Nanobody design against a bacterial HIT domain-containing protein

Target sequence: MAELPLDPRLAADCHLLGRLATTRLLLRNDQRLPWFLLVPATAAVEVCDLEPAAQQALWAQVNEVALLVRTLFPVDKLNVAAIGNVVRQLHLHVVGRRHDDYAWPGVVWGLPGAEAYPAAALARIRAAVAAHLGDRFVVAGL

Starting nanobody: QVQLQESGGGLVQPGGSLRLSCAASGTTIKNRVMGWYRQAPGKERELVASISAYDLTNYAESVEGRFTISRDNVKNTLYLQMNSLKPEDTAMYYCRDSRSRSWGQGTQVTVSS

In silico complex, binder last:
Amino acid sequence: MAELPLDPRLAADCHLLGRLATTRLLLRNDQRLPWFLLVPATAAVEVCDLEPAAQQALWAQVNEVALLVRTLFPVDKLNVAAIGNVVRQLHLHVVGRRHDDYAWPGVVWGLPGAEAYPAAALARIRAAVAAHLGDRFVVAGL
Amino acid sequence: QVQLQESGGGLVQPGGSLRLSCAASGTTIKNRVMGWYRQAPGKERELVASISAYDLTNYAESVEGRFTISRDNVKNTLYLQMNSLKPEDTAMYYCRDSRSRSWGQGTQVTVSS
């Protein structure tokens, strides 16, 4: 499959952590919540427009990231969604929620604000993600 | 059944230090997501610090640089080293194991002159 450039808004708002197969794994630059995005290598804008095998592969990656989030962060509930109202490039959100987070019990999509990760905190997350995902994960360039 | 027992709270002057302990039984805490929460009077319980697999730590902005979470896997005990304490740190402090959703009974920290 041809690799499409990452939408500029995703690139501006997120850190590229690496890839699971051809799917990019991003971390939203907001340390208030563990908020991951999966960006499959596709020109399709909707999950239902993917071939069935590609849908299944993507969902397996979503589940793998959901388990990652629950392993690395305190989580009371996972939120998983495809939205795309602003960024049309297909991307799935995996968000770790806590009962004490800033938006509970509401959803986080559409709320303003972000608190950037300090460089040291980001470096520790990159290392933990790579260690957890193992050989299936291709780390983004330093 | 997971059980958690906090200790080490007390009365301390502003700028002082305390070390909280949380003894765990019914599970090992190694590689689990463990956290310290606090609840001030009239406020909701909030996450202060967490430690997870690969010793990944996170801190609330209000305590960053002042508090340090750690664990001793041999003693099966979670710690919170609290330095440069401020009156706004006054709260009941609770240990939590996220997987079992277990809470301890809490230990009171009071910062006043």

All structures and effects here are computed, and none comes from a binding measurement. Residues are numbered sequentially along each chain, not by an antibody scheme.

The nanobody starts with CDR2 against two helical stretches of the target. Its Y54 lies against target L72, A128, A131 and H132, and its L56 against L72, F73, R124, I125 and A128. Binder S52 hydrogen-bonds to the L72 backbone, while V33 and S50 meet the target loop at P74. In CDR3, R96 forms a salt bridge with target D76, and R101 bonds to that residue's backbone. Framework L47 touches target R98 and makes a backbone hydrogen bond to D100. Each step changes the baseline, the best design so far.

Step 1 is Y54F, in CDR2, and predicted binding is greatly reduced. The model can no longer place the nanobody reliably. Only a hydroxyl is removed, which suggests that it matters, although the tyrosine shows no hydrogen bond to the target that would explain this.

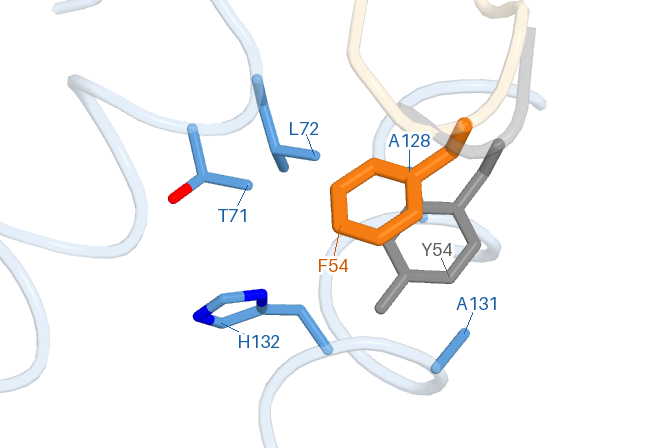
Y54F laid onto the baseline pose near target L72, A128, A131 and H132, with the old side chain gray, the new one orange and target residues blue. Only one of the repeated predictions is pictured each time, with dashes for its possible hydrogen bonds; the text follows the consensus of the predictions, so the two can differ.

Step 2, A53G, leaves predicted binding essentially unchanged. The alanine only grazes target T71 and L72, whereas the glycine makes a backbone-to-backbone hydrogen bond with T71. Glycine's extra flexibility may offset that gain. The baseline keeps A53.

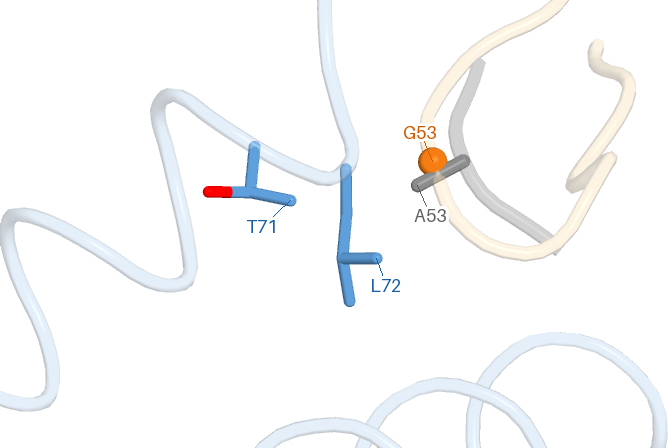
A53G beside target T71 and L72.

Step 3, Y54R, gives a much poorer predicted binder, with no dependable pose. A flexible, charged chain is probably a poor substitute for a flat ring on the largely nonpolar patch around target L72 and A128.

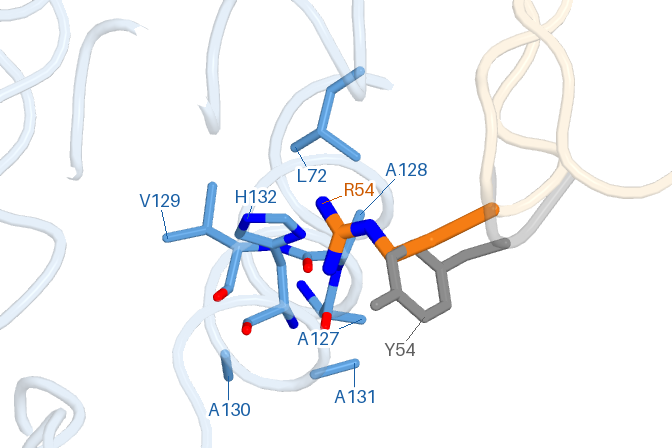
Y54R laid onto the baseline pose near target L72, A128, A131 and H132.

Step 4, Y54A, is predicted to diminish binding sharply. The alanine keeps none of the tyrosine's contacts, and binder S52 and R101 lose their hydrogen bonds. Binder T57 gains bonds to target R124 and S98 meets P74, but these evidently cannot replace the ring.

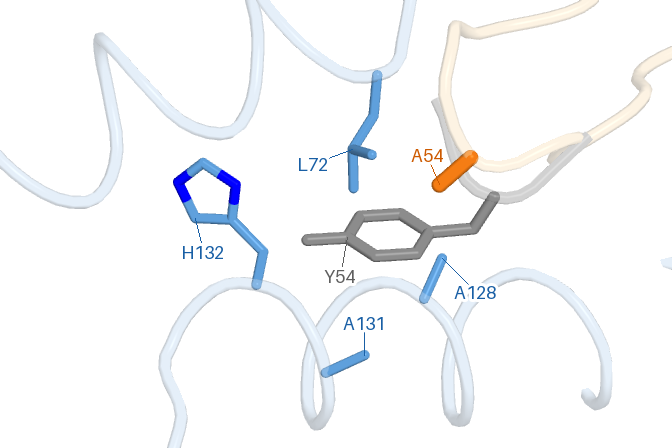
Y54A with target L72, A128, A131 and H132.

Step 5 combines Y54W with S98Y in CDR3, and the design is far less likely to bind, by the model. The tryptophan retains target L72 and A131 but loses A128 and H132. Y98 lies against target P74 and V75, where the serine just brushed P74. A poor fit of the larger ring at 54 is plausible, but the two effects cannot be separated.

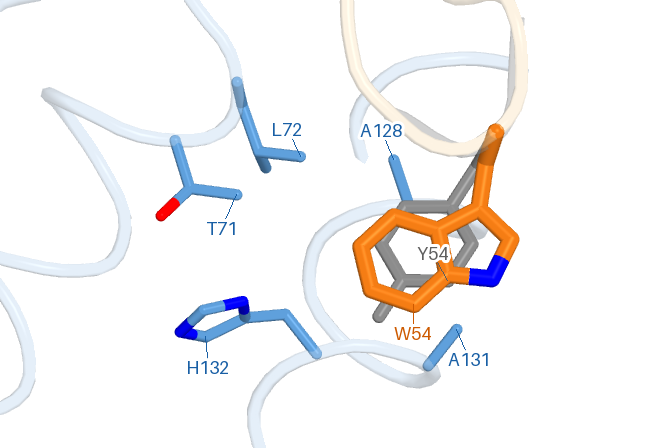
Y54W near target L72, A128, A131 and H132.

Step 6 pairs L56I with N58G, both in CDR2, and is expected to hurt badly. The leucine sat among target L72, F73 and I125, and the asparagine lightly touched F73. The variant has no reliable placement, so its contacts cannot show which change is responsible.

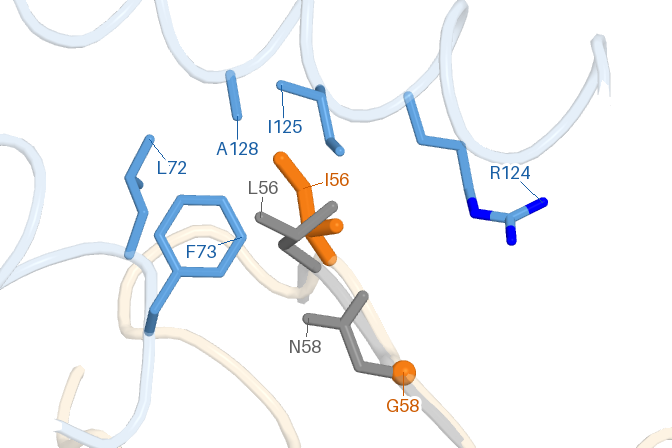
L56I and N58G laid onto the baseline pose near target L72, F73, R124 and I125.

In step 7, R101G, predicted binding stays about level. The CDR3 arginine's hydrogen bond to the target D76 backbone disappears with nothing in its place, so that bond seems dispensable. R101 stays in the baseline.

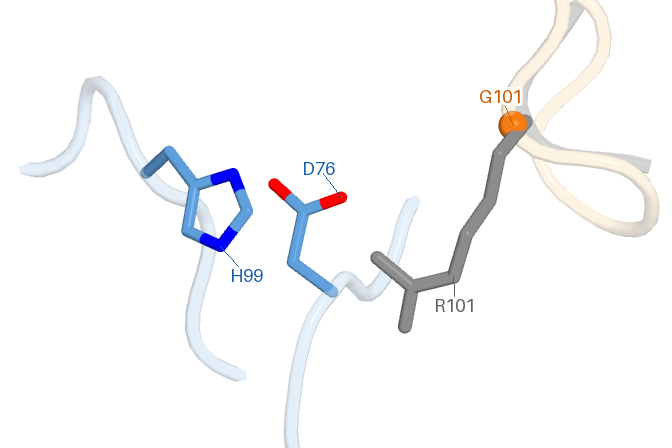
R101G near target D76 and H99.

Step 8, Y54L, greatly reduces predicted binding, and the pose becomes uncertain. Leucine is hydrophobic but lacks the tyrosine's reach, flat face and hydroxyl. Nonpolar character alone appears insufficient between target L72 and H132.

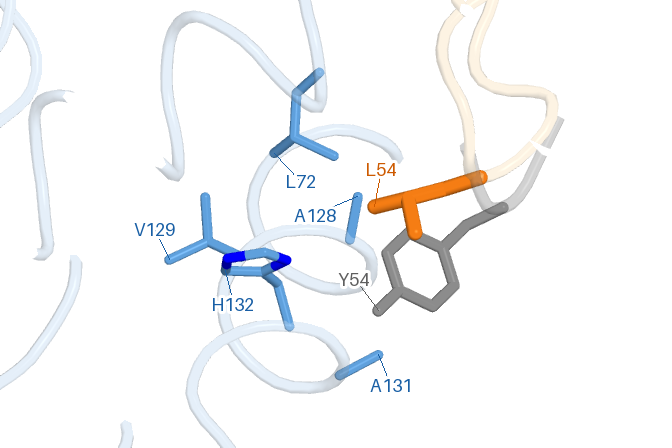
Y54L laid onto the baseline pose near target L72, A128, A131 and H132.

Step 9, Y54T, makes a far poorer predicted binder. The threonine merely skims target L72, and the S52 and R101 hydrogen bonds are lost, although binder Y37 now meets target D100 and T57 bonds to R124. A hydroxyl on a short side chain apparently cannot stand in for the whole tyrosine.

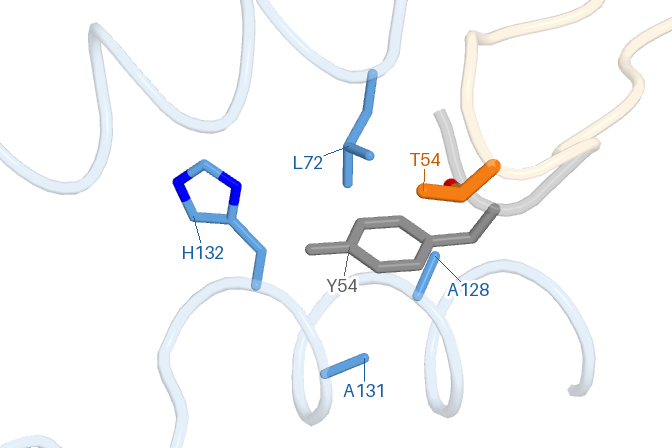
Y54T with target L72, A128, A131 and H132.

Step 10 is S52G, in CDR2, and predicted binding is improved. The serine's hydrogen bond to target L72 goes, and the glycine makes only glancing contact with T71 and L72. Neighbouring A53, however, now rests against target T71 and forms a backbone-to-backbone hydrogen bond with it. Removing the side chain may let the loop settle closer to the helix. S52G enters the baseline.

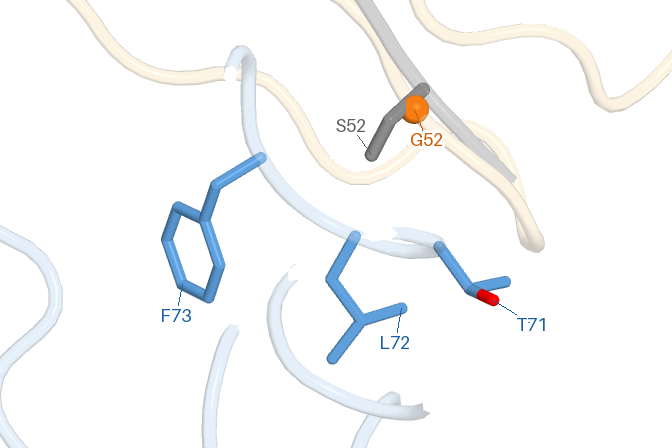
S52G beside target T71, L72 and F73.

Step 11, A53I with L56V, is predicted to diminish binding greatly. I53 preserves the alanine's contact and backbone bond with target T71. V56 keeps only F73, giving up L72, R124, I125 and A128. Binder N58 also loses F73, while S98 gains P74. The shorter side chain at 56 is the likelier cause, though it is not tested alone.

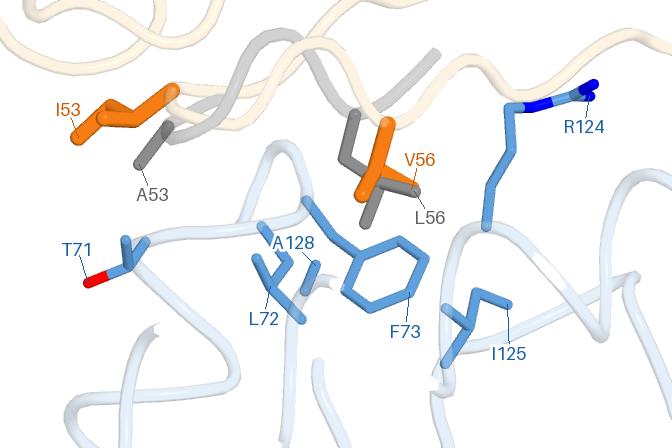
A53I and L56V with target T71, L72, F73, R124, I125 and A128.

Step 12, K30G in CDR1, makes no real difference to predicted binding. Neither residue has a lasting contact with the target, consistent with a position outside the interface. The change is not kept.

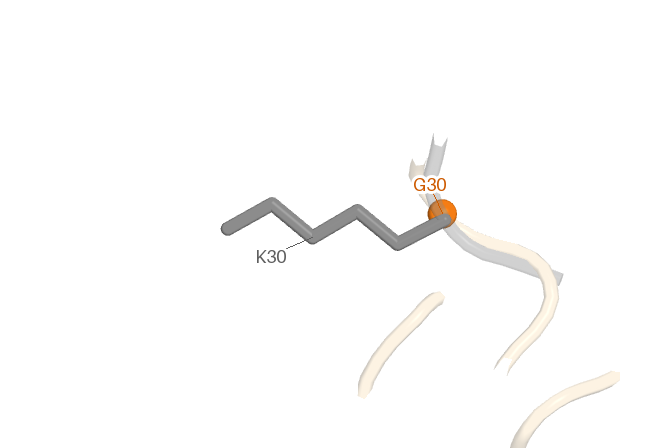
K30G, with no target residue close enough to be drawn.

Step 13 brings N58S and Y59R, and predicted binding is about unchanged. The serine loses the asparagine's contact with target F73. The arginine, replacing a tyrosine with no steady contact, puts positive charge near target R124, and binder L47 leaves P74. These seemingly unfavorable shifts do not explain the level outcome. Neither change is adopted.

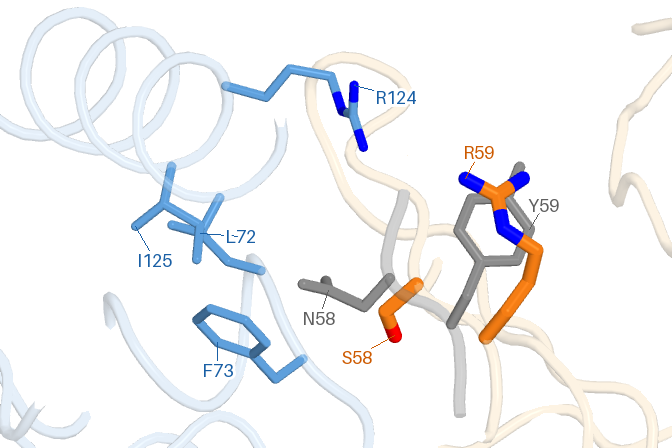
N58S and Y59R near target F73, R124 and I125.

Step 14 combines A53G with N58L, and the design is more likely to bind, by the model. G53 gives up the alanine's packing against target T71 but holds the backbone bond. L58 touches F73, as the asparagine did, and also reaches I125, plausibly extending the hydrophobic cluster around binder L56. A53G was neutral in step 2, which hints at the leucine, but that baseline still had S52, so the credit stays with the pair. Both changes are carried forward.

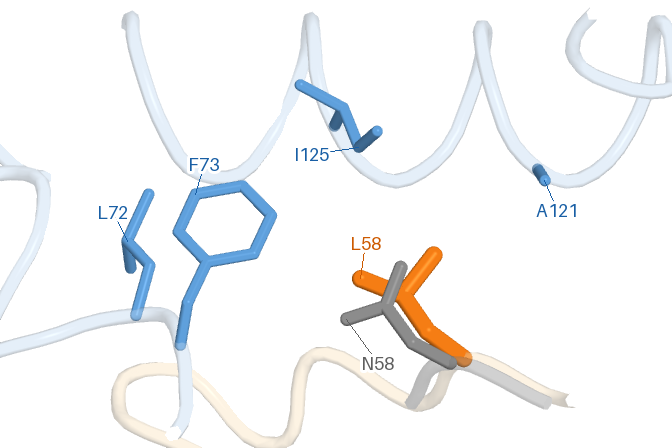
N58L near target L72, F73, A121 and I125.

Step 15, G52N, is expected to hurt. The asparagine touches target L72 and bonds to its backbone, much as the original serine did. Meanwhile G53 loses its bond to target T71, and framework Y37 and L47 lose D100 and P74, respectively. This supports the inference that a side chain at 52 holds the loop away from a better fit. G52 stays.

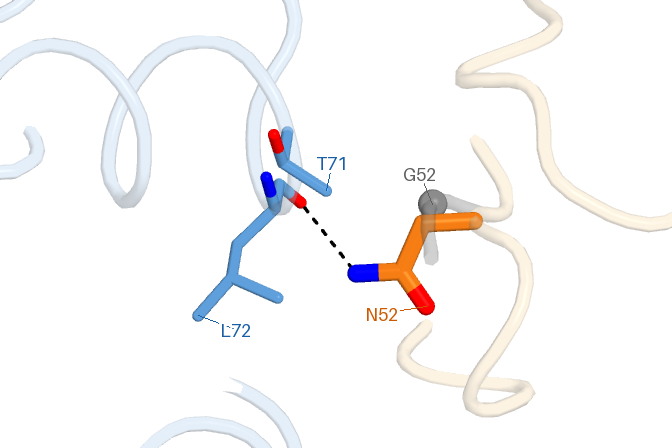
G52N beside target T71 and L72.

Step 16 is L56I alone, and predicted binding is reduced. The isoleucine keeps target F73, R124, I125 and A128 but loses L72. Binder T57 loses its backbone bond to R124, and the Y37 contact with D100 and the L47 contact with P74 also go. Like valine, isoleucine branches next to the backbone, a shape that seems to suit this site less well than leucine's. The baseline keeps L56.

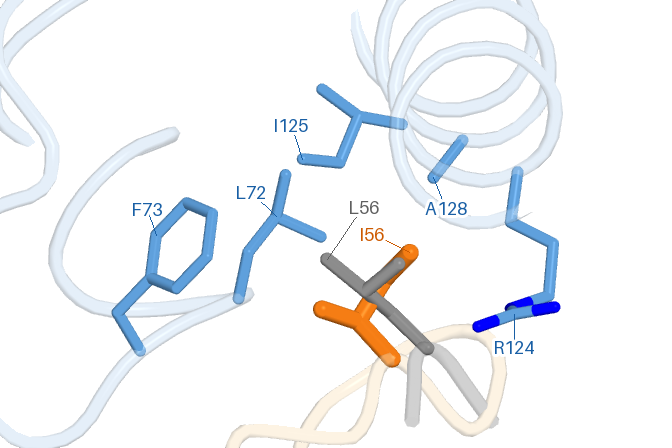
L56I among target L72, F73, R124, I125 and A128.

The best design overall is that of step 14, carrying S52G, A53G and N58L. It is a much better predicted binder than the start, with a confidently modelled interface.

Final nanobody: QVQLQESGGGLVQPGGSLRLSCAASGTTIKNRVMGWYRQAPGKERELVASIGGYDLTLYAESVEGRFTISRDNVKNTLYLQMNSLKPEDTAMYYCRDSRSRSWGQGTQVTVSS

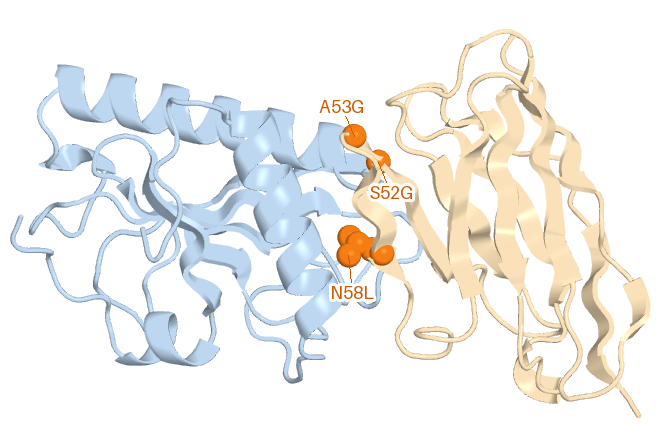
The final complex, with the target pale blue, the nanobody pale orange and the side chains that differ from the start as orange spheres.

Against this target, the predictions favor an interface carried by CDR2. They call for tyrosine at binder position 54, against target L72, A128, A131 and H132, and leucine at 56, reaching from L72 and F73 to R124, I125 and A128. They prefer glycine at 52, with the backbone at 53 bonded to target T71. Glycine at 53 together with leucine at 58, which covers target F73 and I125, adds a further predicted gain. Binder T57 bonded to R124, V33 and S50 at P74, and the R96 salt bridge to D76 surround this core, but are not tested directly. The binder's K30 and R101 side chains appear dispensable. The predictions argue against replacing Y54, even with another aromatic residue, against beta-branched residues at 56, and against a side chain at 52 that bonds to L72 at the expense of the loop's fit.